Changing a minibinder against a Bacteroidales lipocalin-like protein

The target is a lipocalin-like domain-containing protein from Bacteroidales, possibly just one domain of it. Its binding site spans helices and neighboring loops, where aliphatic side chains and tyrosines lie among charged residues.

Target sequence: MRKIYQNYLIVLLTFTFLLSSCSSDDGISTKSIEGHWIYVDTKAEVYMTDPSLQVIVKDYIENRYRSYQVSYEFKNDKTYYYYLNYAEPIKGIYKMIDKDFSKMDDQRGVRNVVRESNSIFVISDMKEEVVRELNIDENKIIKATATDSFERGLHSN

The starting minibinder, 83 residues long: DEPARVAIRAALANMKRANPGRRVRFDGEEVPSEEAISRLARLVERLRSAGADLSEVARRVSEASRRGGLSPEEFLRILEEAR

Nothing here is measured in a lab: both the structures and the effect of each change are computed predictions.

At the start, the binder's first helix lies along target L53, Y60, L134 and I136. The following loop reaches target R64, Y68 and Y86, while the end of the third helix meets target D59 and R66. Each step alters the best design so far, called the template. Target residues are always labeled as such, and all others belong to the binder.

Step 1 makes two loop changes, R17→P and G69→D. R17 hydrogen-bonds to target Y60, forms a salt bridge with target E129 and rests against target R64, Y65 and L84, whereas G69 only grazes target S67. Predicted affinity is higher, and this variant becomes the template. P17 just brushes target Y68, D69 has no lasting contact, and P20 and R22 lose theirs. However, A7 now meets target I56, and N14 gains target N63 while trading its hydrogen bond with target Y68 for one to the backbone of target Y60. Proline may reshape the loop so that the first helix seats better, though neither change is tested alone.

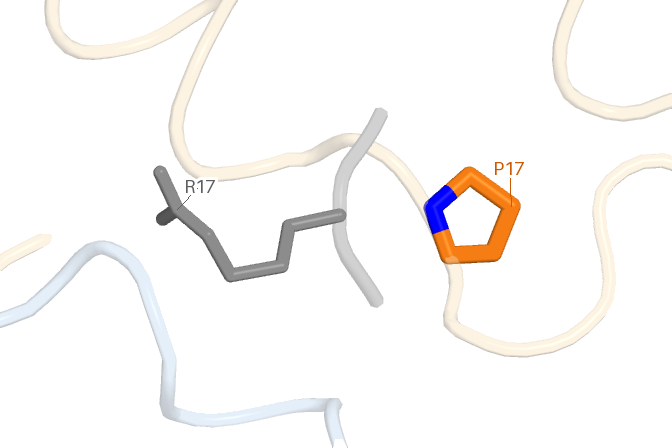
R17→P with the old binder overlaid on the new pose, old side chain gray and new orange; target residues, blue in close-ups, are too distant to appear. The close-ups each come from a single predicted structure, whose polar contacts are dashed; some don't hold up in repeat predictions, and the text doesn't count them.

Step 2 tries P3→A near the start of the first helix, where the proline leans on target L53. Predicted affinity is about the same, so P3 stays. Alanine makes glancing contact with target S52, L53 and I56, which suggests that the proline ring adds little at this edge.

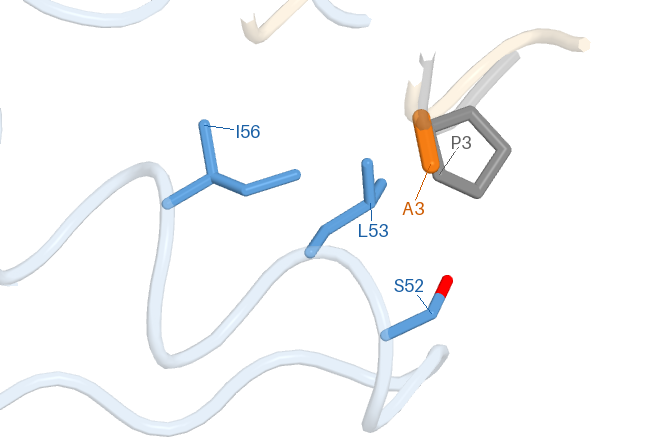
P3→A beside target S52, L53 and I56.

Step 3 combines A13→R and N14→K in the first helix. Both original residues lie against target Y60, and N14 also bonds to its backbone and touches target N63. The variant is predicted to bind far worse. It cannot be placed reliably on the target, so one can only infer that two long, positive side chains fit poorly around the tyrosine.

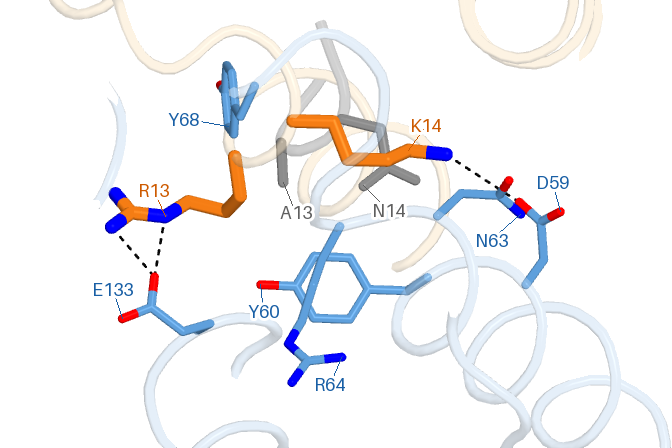
A13→R and N14→K with target D59, Y60, N63, R64, Y68 and E133.

Step 4 makes N14→K alone, replacing the amide that sits against target Y60 and N63. This is expected to reduce affinity greatly. Lysine still touches target Y60, but the hydrogen bond and the contact with target N63 disappear, as does a backbone hydrogen bond between binder S65 and target R66. Lysine is thus harmful by itself, perhaps because its charge is awkward to bury near the target's arginines.

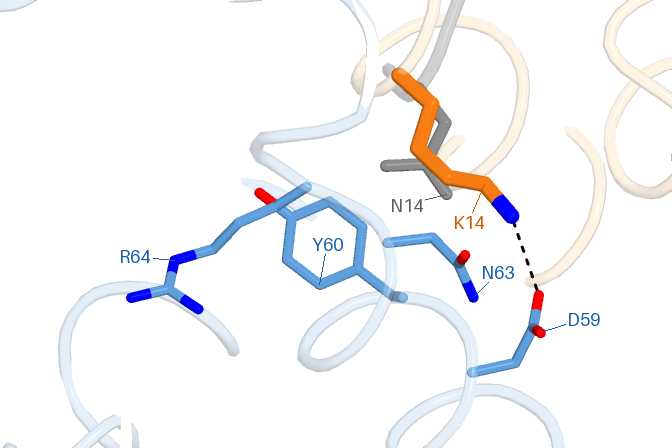
N14→K near target D59, Y60, N63 and R64.

Step 5 pairs P3→A, at the contact with target L53, with N14→K, at the contact with target Y60 and N63. Predicted affinity is much lower. A3 touches the target only lightly, while K14 keeps both neighbors and forms a salt bridge with target D59. That charge pair apparently cannot make up for what asparagine provides.

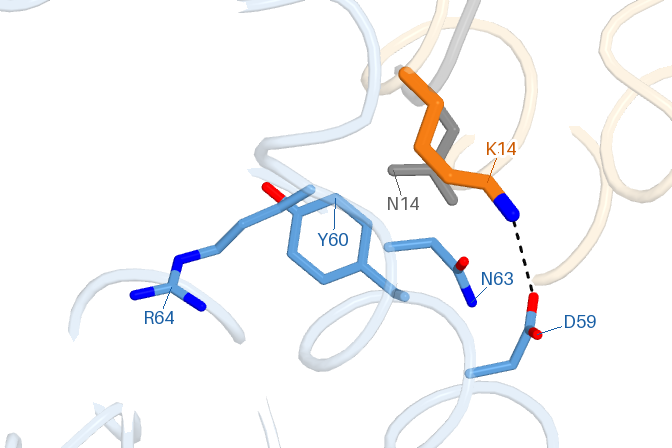
N14→K among target D59, Y60, N63 and R64.

Step 6 reverses a charge in the third helix with R67→E, where the arginine scarcely reaches target R66. The variant performs about equally in silico and is not kept. E67 finds no stable partner, and E2 gains some packing against target K140. Position 67 is probably too peripheral for its charge to matter.

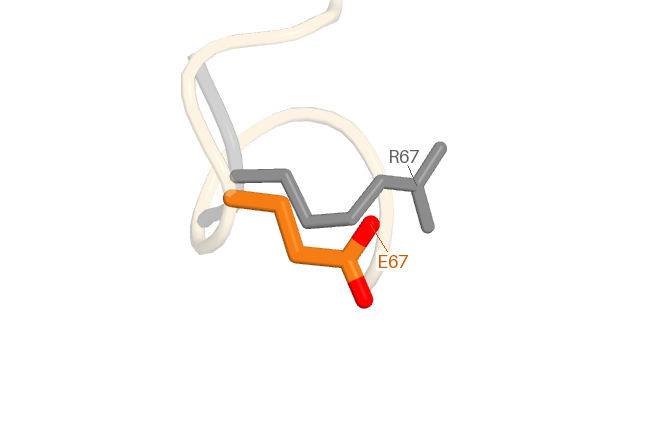
R67→E, with no target residue near enough to draw.

Step 7 joins N14→K with G68→E. The asparagine engages target Y60 and N63, and the glycine, in the loop after the third helix, skims target R66. The result is expected to be a weaker binder. K14 retains both neighbors without the hydrogen bond, E68 makes no lasting contact, and R9 slips off target N135. Given step 4, lysine is the likely cause.

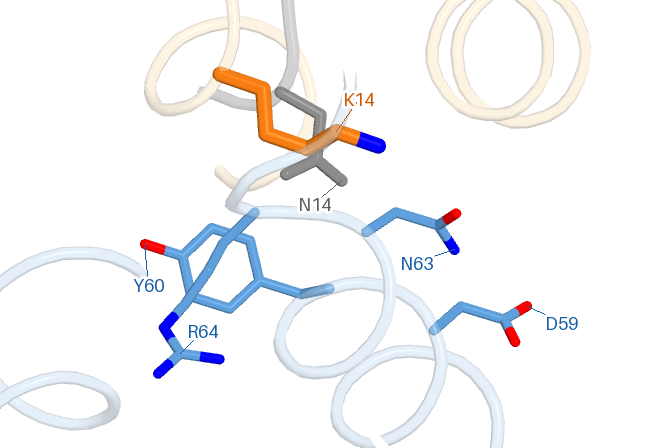
N14→K alongside target D59, Y60, N63 and R64.

Step 8 makes N14→K, again beside target Y60 and N63, together with E30→V, at a second-strand position that does not engage the target. It underperforms in silico. V30 also stays out of contact, and P3 loses target L53. K14 pairs with target D59 but comes close to target R66, so repulsion may offset the attraction. The contacts do not explain why this loss and the previous one are milder than with lysine alone.

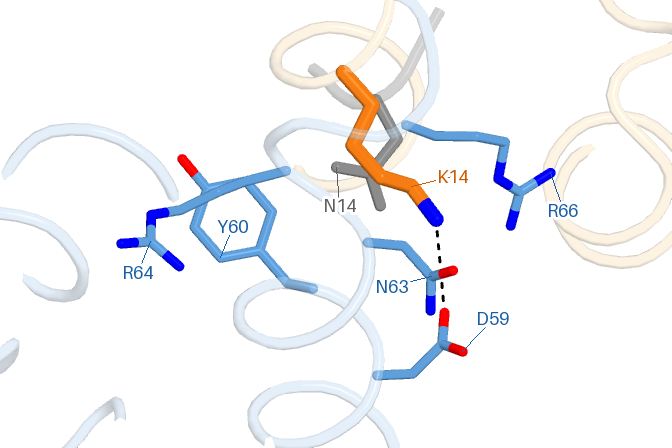
N14→K with target D59, Y60, N63, R64 and R66.

Step 9 tries N14→S, shortening the side chain that reaches target Y60 and N63. Predicted affinity is lower. Serine holds no persistent contact, which suggests that being polar and neutral is not enough here: the side chain must also span the gap.

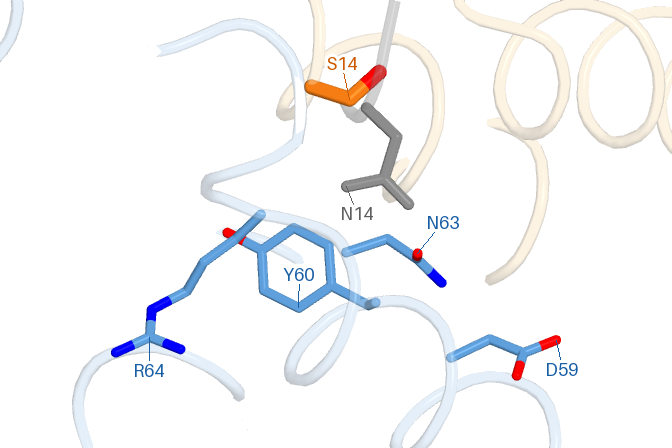
N14→S near target D59, Y60, N63 and R64.

Step 10 makes R9→L in the first helix. The arginine hydrogen-bonds to the backbone of target E133 and lies along target L134 and N135. The variant is expected to be a far weaker binder, and no dependable binding arrangement emerges. Leucine presumably lacks the reach and polar tip that suit this stretch of the target.

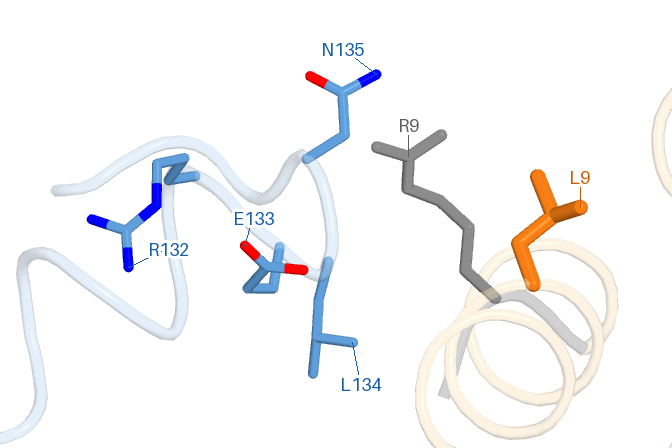
R9→L overlaid on the template's pose, with target R132, E133, L134 and N135.

Step 11 brings V6→L and N14→L to the first helix. V6 sits among target L53, L134 and I136, and N14 against target Y60 and N63. The pair is predicted to bind better, and both changes enter the template. L6 keeps valine's partners and adds target I56. L14 retains target Y60 and N63 without the hydrogen bond, while A10 eases away from target Y60. Fuller hydrophobic packing is a plausible reason, although the credit cannot be divided between the leucines.

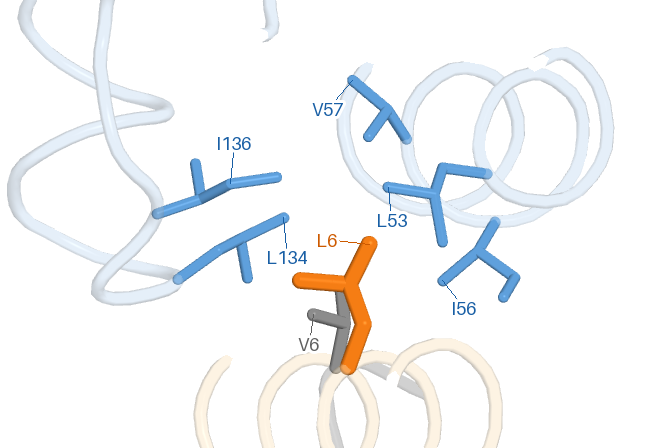
V6→L amid target L53, I56, V57, L134 and I136.

Step 12 combines A10→L in the first helix with S65→Y in the third. A10 lightly touches target I56, Y60 and L134, and S65 shares a backbone hydrogen bond with target R66. Predicted affinity is far lower, and the binder's placement becomes uncertain. Leucine may overfill the space beneath the first helix, or tyrosine may disturb the third helix's approach.

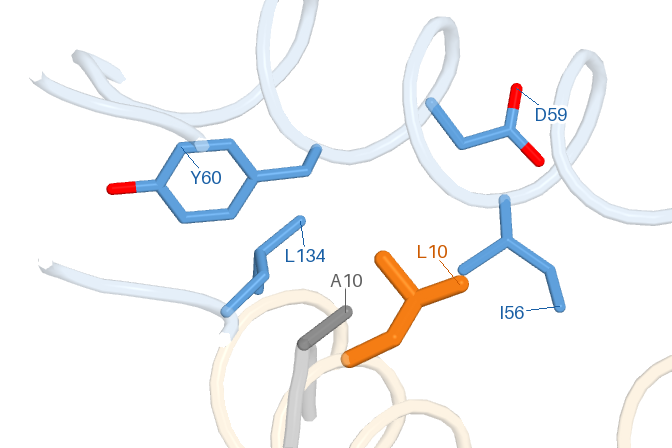
A10→L facing target I56, D59, Y60 and L134.

Step 13 tries L14→K, replacing the leucine that rests on target Y60 and N63. It underperforms by a wide margin in silico. Lysine touches the same residues and A10 regains target Y60, but S65 loses its bond to target R66, as in step 4. With the immediate neighbors unchanged, the positive charge again looks like the problem.

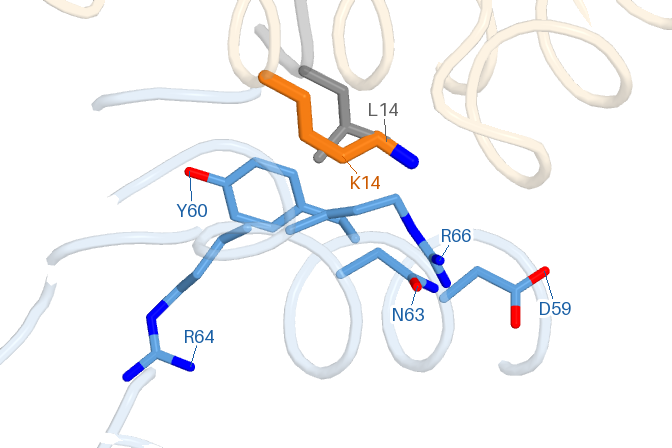
L14→K with target D59, Y60, N63, R64 and R66.

Step 14 makes L6→V and A7→L in the first helix. L6 contacts target L53, I56, L134 and I136, and A7 lies against target I56. These changes are expected to reduce affinity sharply, and the modelled complex is unreliable. Since earlier templates accommodate valine at position 6, crowding by L7 is a reasonable suspicion, though it is not isolated.

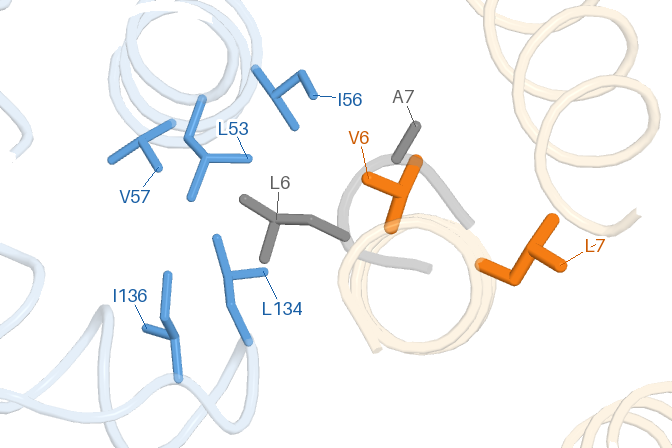
L6→V and A7→L overlaid on the template's pose, with target L53, I56, V57, L134 and I136.

Step 15 pairs R9→L with S33→L. In this template R9 runs along target L134 and N135, while S33, in the second helix, has no regular target partner. The variant is predicted to bind worse. L9 keeps only target L134 and L33 adds no contact, pointing again to the loss of arginine's reach.

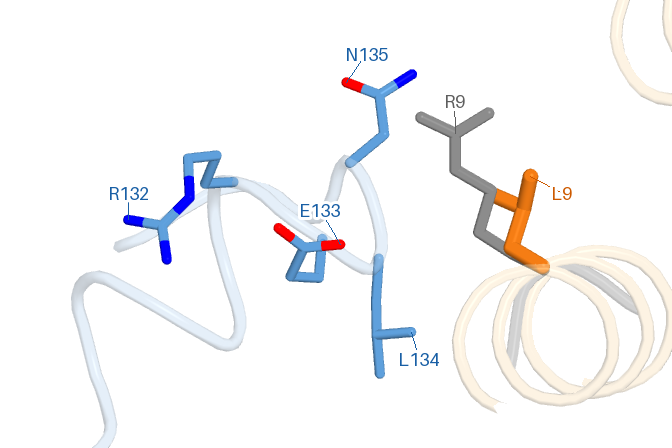
R9→L beside target R132, E133, L134 and N135.

Step 16 makes L14→G at the contact with target Y60 and N63. Predicted affinity is much lower. Glycine hardly reaches target Y60, though A10 settles back against that residue. Removing the side chain probably leaves a gap, and glycine may also loosen the helix.

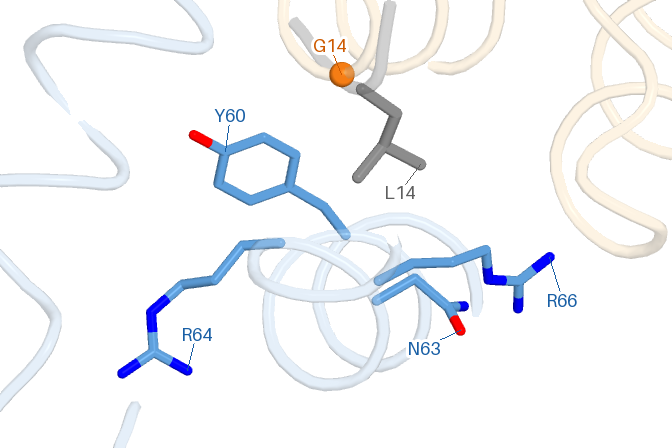
L14→G near target Y60, N63, R64 and R66.

Step 17 tries G68→R, at the loop glycine that skims target R66. The change is expected to enhance affinity and is carried into the template. R68 lies against target R66 despite their like charges, and binder R66 loses its salt bridge with target D59. Arginines can stack their flat guanidinium groups, so the added packing may outweigh both costs.

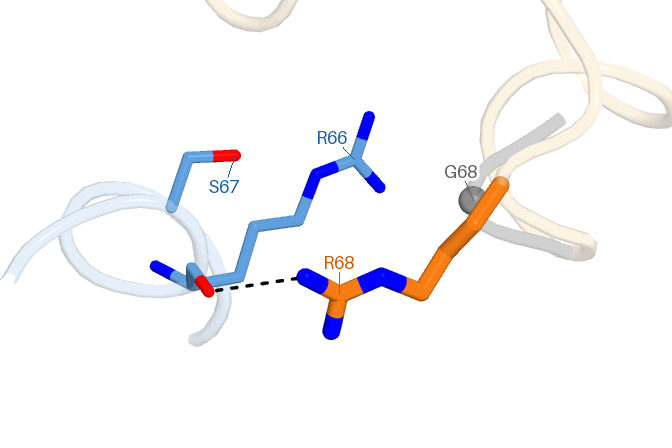
G68→R with target R66 and S67.

Step 18 combines R9→L and R68→E. R9 bonds to the backbone of target E133 and touches target L134, while R68 rests on target R66. The variant is predicted to bind far worse and has no trustworthy placement. R9→L could account for this alone, as step 10 suggests, so the effect of glutamate remains unresolved.

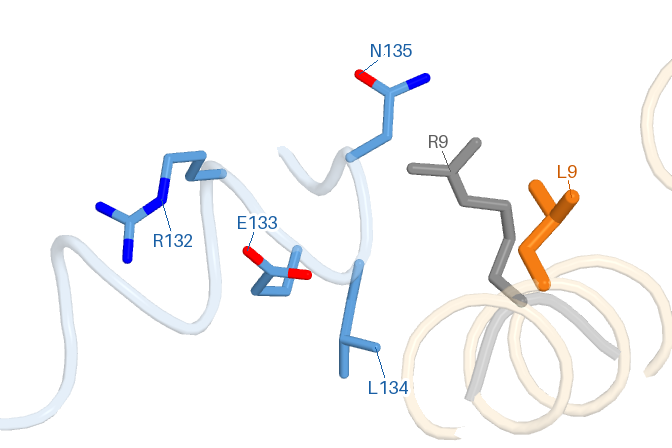
R9→L overlaid on the template's pose, near target R132, E133, L134 and N135.

The best design overall is the template from step 17, which carries V6→L, N14→L, R17→P, G68→R and G69→D. It is predicted to bind far better than the starting design, and its interface is modelled with confidence.

Final sequence: DEPARLAIRAALALMKPANPGRRVRFDGEEVPSEEAISRLARLVERLRSAGADLSEVARRVSEASRRRDLSPEEFLRILEEAR

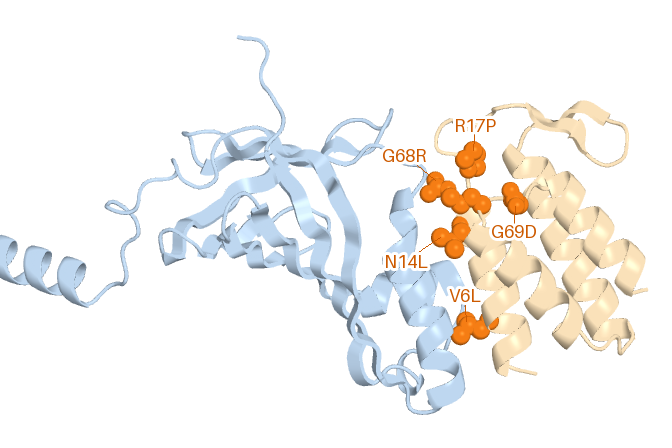
The whole final complex, with the target pale blue, the binder pale orange and side chains that differ from the start as orange spheres.

The predictions favor a binder whose first helix carries most of the interface. They prefer leucine at position 6, against target L53, I56, L134 and I136, together with leucine at 14, against target Y60, N63 and R66. Position 14 appears to need an uncharged side chain large enough to make contact, with asparagine also workable. Position 9 is best left as arginine, reaching target L134 and the backbone of target E133.

Around this core, the predictions favor arginine at 68 against target R66, and proline at 17 together with aspartate at 69. Salt bridges from E2 to target K140 and from K16 to target E133 flank the interface, though neither is tested. The predictions argue against lysine, serine or glycine at 14 and leucine at 9. With less certainty, because these changes come only in pairs, they also discourage bulky replacements for the small residues at 7, 10, 13 and 65.